Redesigning a minibinder for a Bacteroidota four helix bundle protein

The target is a four helix bundle protein from Bacteroidota: MHNFRQLQIWKEGMAIAKATYLLINILPSKEKFGLISQISRCAVSVPSNVAEGSSRSSNKEFGHFLSIALGSLFELETQLLLSADLGFLTSEHIESLLTEIIQLQKKISTFKKTLI

The starting minibinder: DDEEIGELFYLFGILYIDMALDDFPNAKGLKKLRKEIKKAIKNKDFALKNVVKAYKKLVKIMKKIPGIEPSLIDDTKDTLRFVKFLERHEQ

In silico complex, binder last:
């Protein structure tokens, strides 16, 4: 069993969840409420699936949970871009967070390949 | 660390409560739990077992609100499952 708290991909997932919460918290309007729900779900899902996958005994199971975390990162990226297109967020609001999300997508993809 | 994790998930709990209060502003159970969580945050009482207890209360309250969005209950339950996982793997 691996200590997931020491995994860089888990730490980055938690950092993304925190940054996402802070971003959502500065939004001024409840008209954005449904999209906020979807964004917060994706943000929590990333570190949750990394941690849960790391607790499994097989690399195949770990890889499956990493695929779920990766899907959540792509969904989060899409939802942040959609929020900007709809005028709920500015490009300045999401730029730093998007960079972190895209970097973690690449790290999880690479890490997953090491499990094959 | 577990204190930063506890604080973060209390804050997500407040987010879920505020989503529900937007549609149900007179939900006294939600207002009471919100105040309880705010007090825990102010006092830095971030033990994961207490965060789990707060989430269990939140799910129970939400299930009793007619017309509440099922997806909000599901999101809250998913977060509860993750916090319970973190609590079981606490150092």
């Amino acid at each position: 069993m691996h200590n997931f708290r020491q995994l860089q991909i888990w730490k980055e997932g938690m950092a993304i969840a925190k940054a996402t919460y802070l971003l959502i918290n500065i939004l001024p309007s409840k008209e954005k409420f449904g999209l906020i729900s979807q964004i917060s779900r994706c943000a929590v899902s990333v570190p949750s699936n990394v941690a849960e996958g790391s607790s499994r005994s097989s690399n195949k199971e770990f890889g499956h949970f990493l695929s779920i975390a990766l899907g959540s990162l792509f969904e989060l990226e899409t939802q942040l871009l959609l929020s900007a297109d709809l005028g709920f967020l500015t490009s300045e609001h999401i730029e730093s967070l998007l960079t972190e999300i895209i970097q973690l997508q690449k790290k999880i993809s690479t890490f997953k390949k090491t499990l094959i | 660390d577990d204190e930063e994790i506890g604080e973060l998930f209390y804050l997500f709990g407040i987010l879920y409560i505020d989503m529900a209060l937007d549609d149900f502003p007179n939900a006294k159970g939600l207002k009471k739990l919100r105040k309880e969580i705010k007090k825990a945050i102010k006092n830095k009482d971030f033990a994961l077992k207490n965060v789990v207890k707060a989430y269990k209360k939140l799910v129970k309250i939400m299930k009793k609100i007619p017309g509440i969005e099922p997806s909000l209950i599901d999101d809250t339950k998913d977060t509860l499952r993750f916090v319970k996982f973190l609590e079981r793997h606490e150092q």

All structures and effects on binding described here are computed, and none has been measured.

1. What happens when the binder takes four replacements at once: Phe12 to Leu, Leu15 to Met, Phe82 to Gln and Phe85 to His? It is far less likely to bind, by the model, and the starting design stays. Originally, Phe12 lies against target Tyr21, Ser40 and Val44, and Leu15 against target Ile24. Phe82 covers target Met14, Pro47 and Ser48, and Phe85 covers target Phe4, Ala51, Glu52 and Ser55. The variant cannot be placed reliably, so its contacts are unknown. Losing so much nonpolar ring surface is a plausible cause, though no single replacement can be blamed.

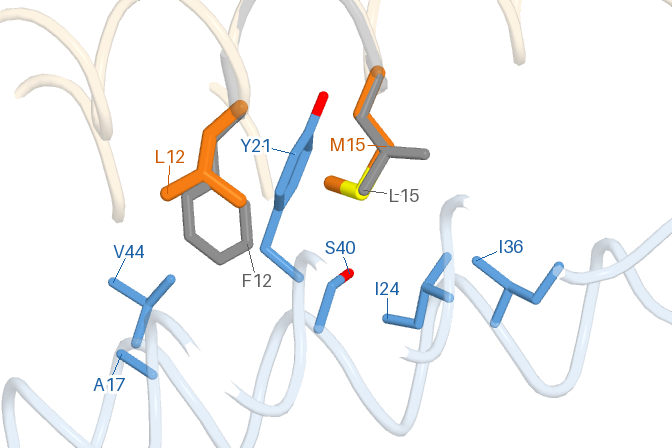
Leu15 to Met and Phe12 to Leu, overlaid on the earlier pose, with old side chains gray, new ones orange and target residues, including Tyr21, Ile24 and Val44, blue. Dashes in these pictures mark polar contacts in a single prediction; some don't hold up in repeat predictions, and the text doesn't count them.

2. How does Leu15 to Ile, in the binder's first helix, fare? Computed binding goes down, so leucine stays. Isoleucine still meets target Ile24 and adds target Tyr21, but among other shifts, binder Met19 loses target Phe33 and binder His89 loses target Phe4. Branching nearer the backbone may alter how the helix sits.

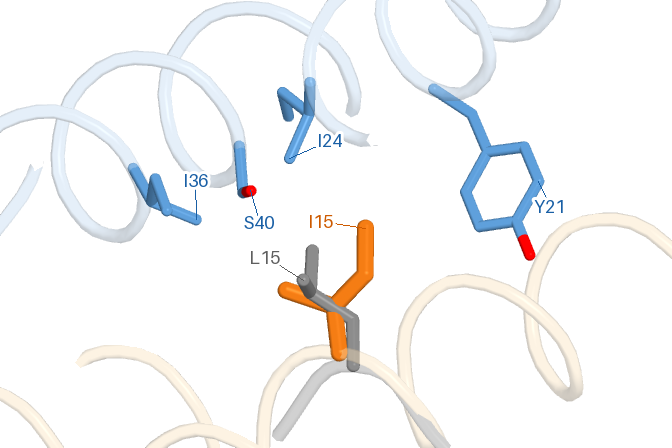
Leu15 to Ile, with target Tyr21, Ile24, Ile36 and Ser40.

3. What does Glu69 to Lys do in a binder loop? It is predicted to stabilize the complex and is carried forward. Neither side chain holds a lasting contact with the target, and binder Asp75 loses its salt bridge to target Arg41, so the contacts do not explain the gain.

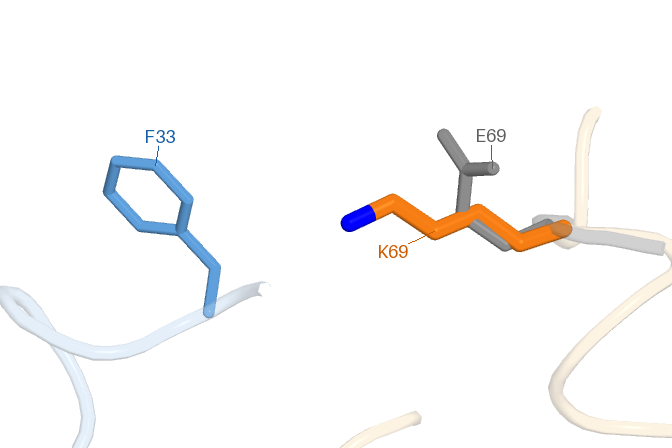
Glu69 to Lys, with target Phe33.

4. What follows from Asp78 to Leu, in the binder's fourth helix? Computed binding is about level, and the replacement is set aside. Aspartate has no regular partner on the target, and leucine only grazes target Arg41. The salt bridge from binder Asp75 to that arginine returns, without evident benefit.

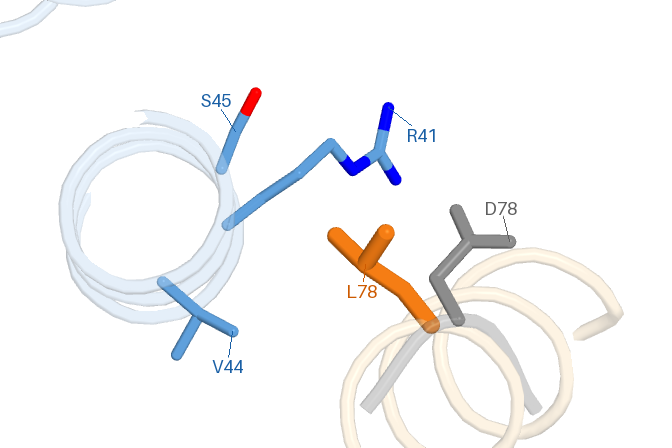
Asp78 to Leu, with target Arg41, Val44 and Ser45.

5. And Asp75 to Asn, in the same helix? The modelled interface improves, making this the best design so far. Aspartate hydrogen bonds to target Ser37 and leans on target Arg41. Asparagine leaves the arginine, keeps the Ser37 bond and adds one to that serine's backbone, while binder Lys69 and Leu72 settle against target Phe33. An amide can donate hydrogen bonds where a carboxylate only accepts them, which probably suits this site.

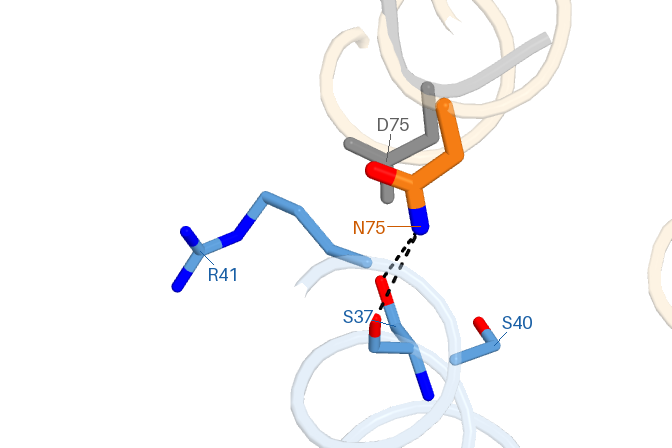
Asp75 to Asn, with target Ser37, Ser40 and Arg41.

6. What is the effect of Leu11 to Lys, in the binder's first helix? It is predicted to be tolerated, with no real gain, and is not adopted at this step. Lysine rests against target Tyr21 as leucine does, presumably through its long hydrocarbon stem, and binder Leu8 now reaches the same tyrosine.

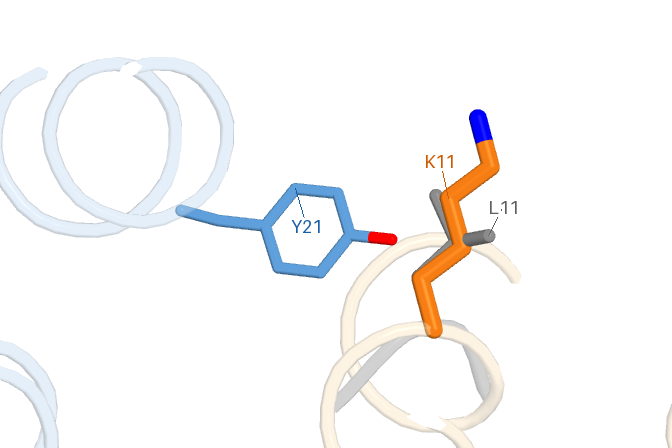
Leu11 to Lys, with target Tyr21.

7. How does the binder respond to Leu11 to Tyr, Phe12 to Tyr, Leu86 to Trp and His89 to Trp together? The modelled interface deteriorates sharply, and none is kept. Tyr11 stays on target Tyr21, while Tyr12 keeps its packing, adds target Ser40 and hydrogen bonds to the backbone of target Ala17 and Tyr21. Trp86 meets target Phe4 and Ala51 and Trp89 moves to target Ser55, but both positions lose their backbone hydrogen bonds with target Arg5. Binder Ile5, Phe9 and Phe82 also leave target Met14, which binder Glu4 now touches. The added bulk may shift the whole binder, though the individual effects cannot be separated.

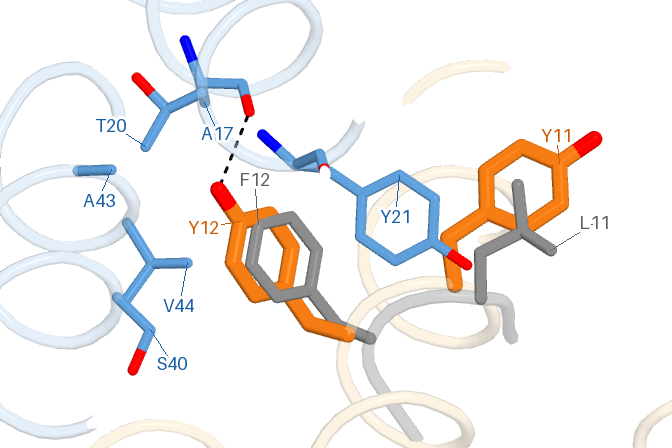
Phe12 to Tyr and Leu11 to Tyr, with target Ala17, Tyr21, Ser40 and Val44.

8. What about Lys63 to Glu, in the binder's third helix? The design is about as likely to bind, by the model, and lysine stays. Neither residue engages the target, which may be why reversing the charge matters so little.

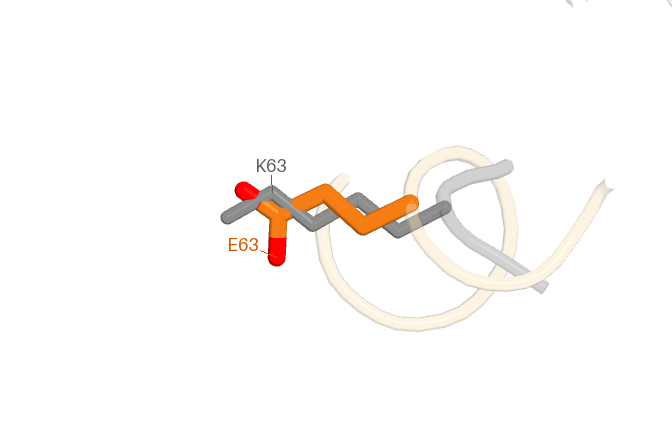
Lys63 to Glu, with no target residue near enough to draw.

9. What comes of Tyr16 to Leu, in the binder's first helix? It is predicted to be severely damaging and is dropped. Tyrosine only brushes target Ser40 and Val44, and leucine keeps no hold on the target. Binder Phe9 also loses target Met14, and binder Phe12 loses target Tyr21. The tyrosine may therefore help position the neighboring rings, a role its light contacts would conceal.

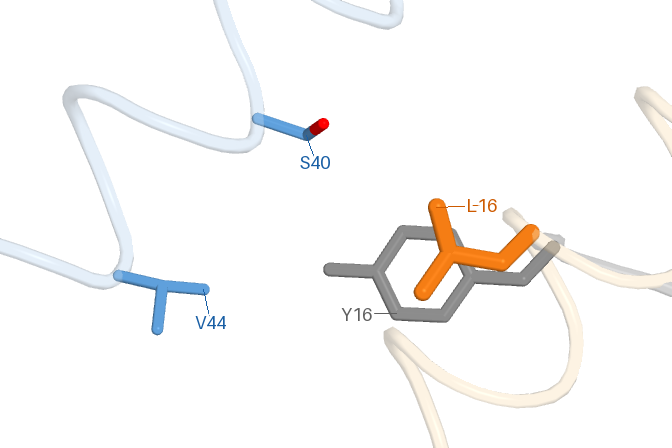
Tyr16 to Leu, with target Ser40 and Val44.

10. How does Asp22 to Glu, further along that helix, turn out? Computed binding hardly moves, so aspartate remains. Both acids merely skim Ser29 in a target loop, and the extra length finds no new partner.

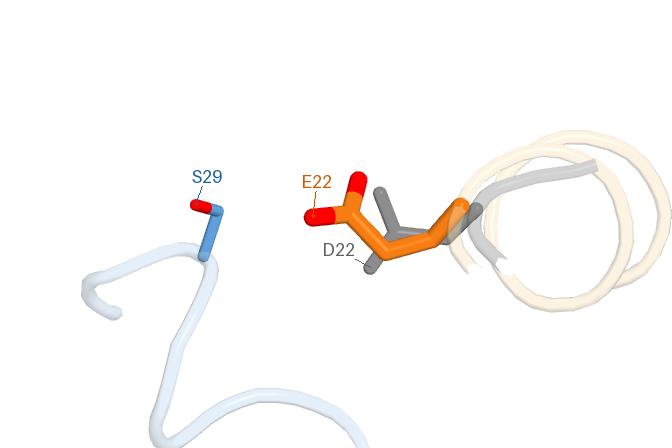
Asp22 to Glu, with target Ser29.

11. What does His89 to Asn do near the binder's end? It is predicted to be neutral, leaving the best design so far unchanged. Asparagine gives up histidine's contact with target Phe4 but preserves the backbone hydrogen bond with target Arg5, suggesting that the ring is dispensable.

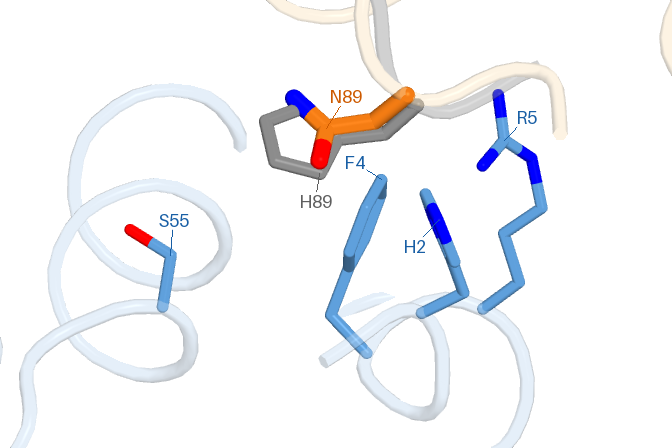
His89 to Asn, with target His2, Phe4, Arg5 and Ser55.

12. What happens with Lys69 to Glu, which restores the binder's original loop residue? The modelled interface holds steady, and lysine is retained. Either side chain lies against target Phe33. With binder Asn75 present, the advantage seen in step 3 is no longer apparent, so a general preference for positive charge here seems unlikely.

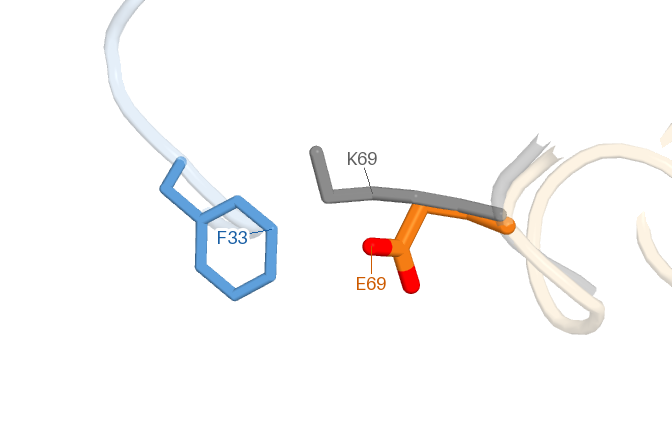
Lys69 to Glu, with target Phe33.

13. What is the joint effect of Phe9 to Ile, Phe12 to Trp, Met19 to Ile and Phe82 to Tyr in the binder? They are predicted to destabilize the complex and are discarded. Trp12 spreads onto target Ile24, Ser40 and Ala43, and Tyr82 adds a hydrogen bond to target Trp10. However, Ile9 loses target Met14 and Val44, and Ile19 keeps target Ile36 but loses Phe33 and Ser37. The losses from the shorter side chains may outweigh the gains, but this step isolates none of them.

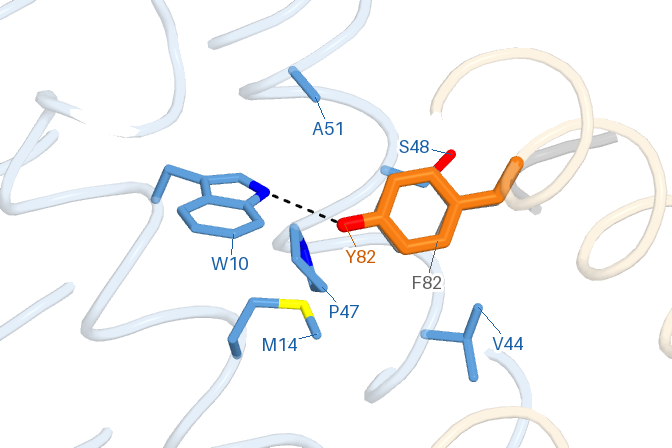
Phe82 to Tyr, with target Trp10, Met14, Pro47 and Ser48.

14. How does the binder fare with Tyr16 to Asp? Computed binding goes down steeply, and tyrosine stays. The light contacts with target Ser40 and Val44 vanish. Despite some new contacts elsewhere, binder Phe9, Met19 and Lys69 part from target Met14, Ile36 and Phe33, respectively. Since nonpolar leucine and charged aspartate both do badly, tyrosine's size, ring or hydroxyl probably matters more than hydrophobicity alone.

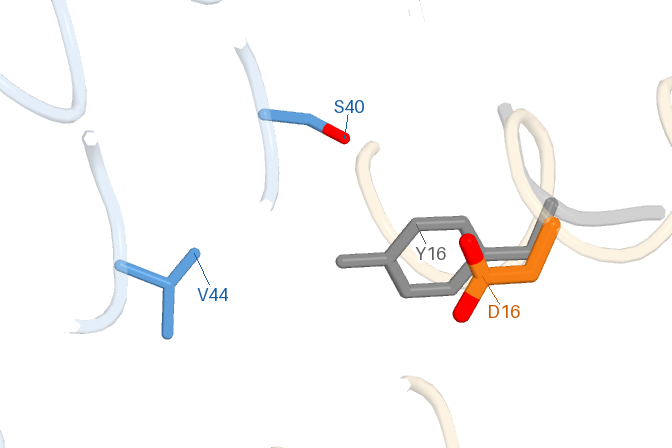
Tyr16 to Asp, with target Ser40 and Val44.

15. What about Met19 to Phe, in the binder's first helix? This design is less likely to bind, by the model, and is not kept. Methionine fits against target Phe33, Ile36 and Ser37, whereas phenylalanine misses the serine. A flexible, unbranched chain may follow this surface better than a rigid ring, or than the isoleucine of step 13.

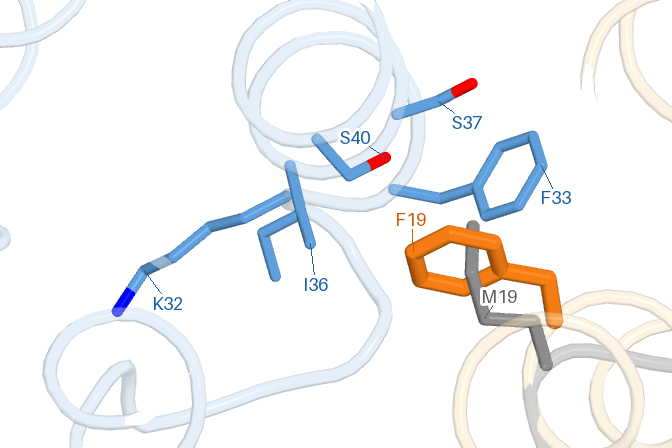
Met19 to Phe, with target Phe33, Ile36 and Ser37.

16. What results from Phe82 to Val, in the binder's fourth helix? It is predicted to destabilize the complex greatly, so phenylalanine remains. The ring spans target Met14, Pro47 and Ser48, while valine reaches only Ser48. Binder Phe9 also loses target Met14 and Val44, and binder Leu72 loses target Phe33. The ring appears to be an anchor on which other packing depends.

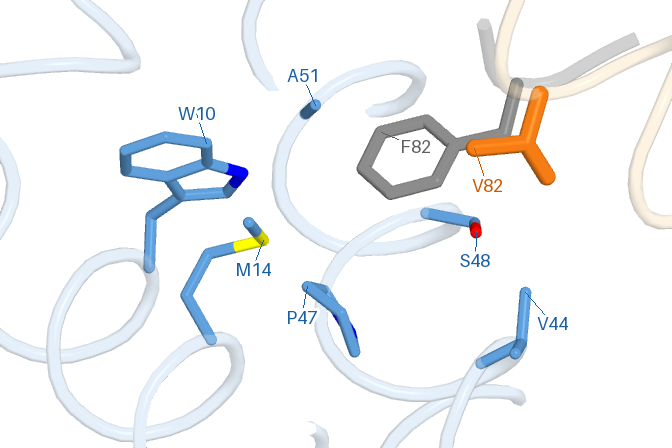
Phe82 to Val, with target Met14, Val44, Pro47 and Ser48.

17. What happens when the binder combines Leu11 to Lys, Asp78 to Leu, Thr79 to Val and His89 to Asn? The set is predicted to be advantageous, and all four are carried forward. Lys11 stays on target Tyr21, and Asn89 leaves target Phe4 but keeps the backbone bond with target Arg5. Leu78, unlike aspartate, lies across target Arg41, Val44 and Ser45, and Val79 presses on Val44, which threonine only grazes. Binder Tyr16 gains a hydrogen bond to target Ser40, and binder Ile5 and Leu8 reach target Trp10 and Tyr21, respectively. A fuller nonpolar patch around target Val44 is a plausible explanation. Three of these replacements are neutral singly, but Thr79 to Val is never tried alone, so the credit belongs to the group.

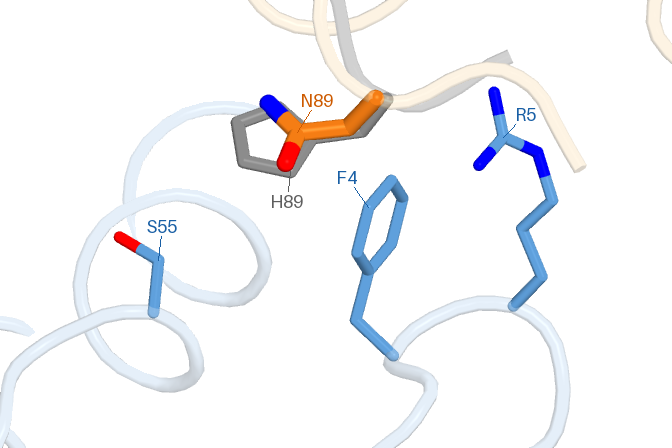
His89 to Asn, with target Phe4, Arg5 and Ser55.

18. What does Lys44 to Glu do in a binder loop? Computed binding is essentially unchanged, and lysine stays. Neither residue has a persistent target contact. Binder Phe9 slips off target Met14, at no apparent cost.

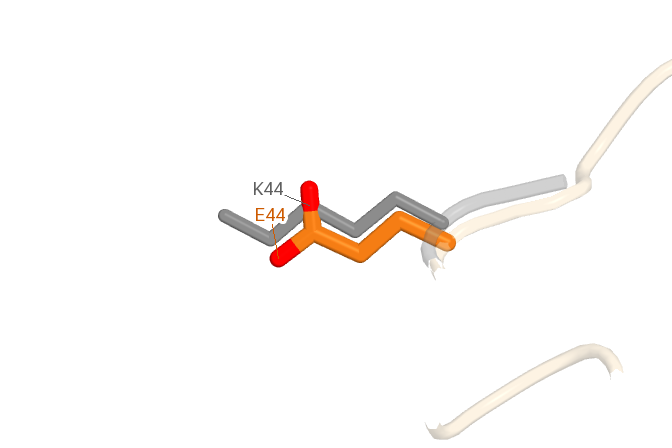
Lys44 to Glu, with no target residue close enough to show.

The best design overall comes from step 17 and carries Leu11 to Lys, Glu69 to Lys, Asp75 to Asn, Asp78 to Leu, Thr79 to Val and His89 to Asn. By the model, it is far more likely to bind than the starting design, and its interface is predicted with confidence.

Its sequence: DDEEIGELFYKFGILYIDMALDDFPNAKGLKKLRKEIKKAIKNKDFALKNVVKAYKKLVKIMKKIPGIKPSLIDNTKLVLRFVKFLERNEQ

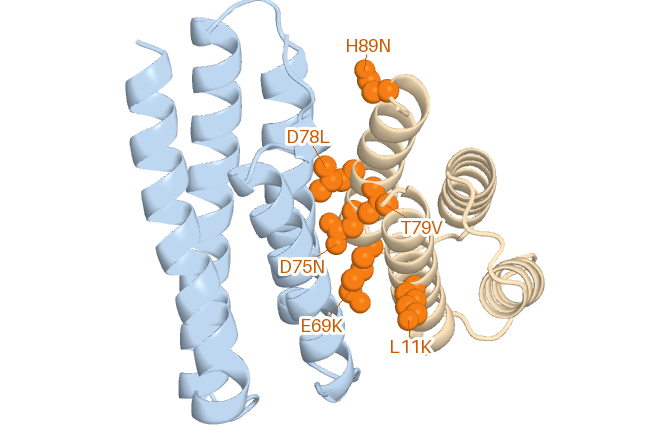
The whole final complex, with the target pale blue, the binder pale orange and side chains that differ from the start as orange spheres.

What, then, does this target want from a binder? The predictions favor a largely nonpolar face built from the binder's first and fourth helices. The clearest preferences are for a large ring at binder position 82, against target Trp10, Met14, Pro47 and Ser48, and for tyrosine at binder position 16, beside target Ser40. Binder Phe9, Phe12 and Phe85 extend this aromatic surface, though they are changed only in groups. Leucine is favored at binder position 15, against target Ile24, and flexible methionine at 19, against target Phe33, Ile36 and Ser37. Binder Leu78 and Val79, favored as part of a set, cover target Val44.

Among polar contacts, the predictions favor a neutral amide at binder position 75 to hydrogen bond with target Ser37. The best design also keeps backbone hydrogen bonds between binder positions 86 and 89 and target Arg5, along with salt bridges, never varied here, from binder Asp2 to target Arg5 and binder Arg81 to target Glu52. Binder positions 11, 22, 44, 63, 69 and 89 tolerate the single replacements tried. The predictions argue against shrinking binder Tyr16 or Phe82, placing isoleucine at 15 or a rigid ring at 19, and removing or enlarging several interface side chains at once, even where doing so creates new contacts.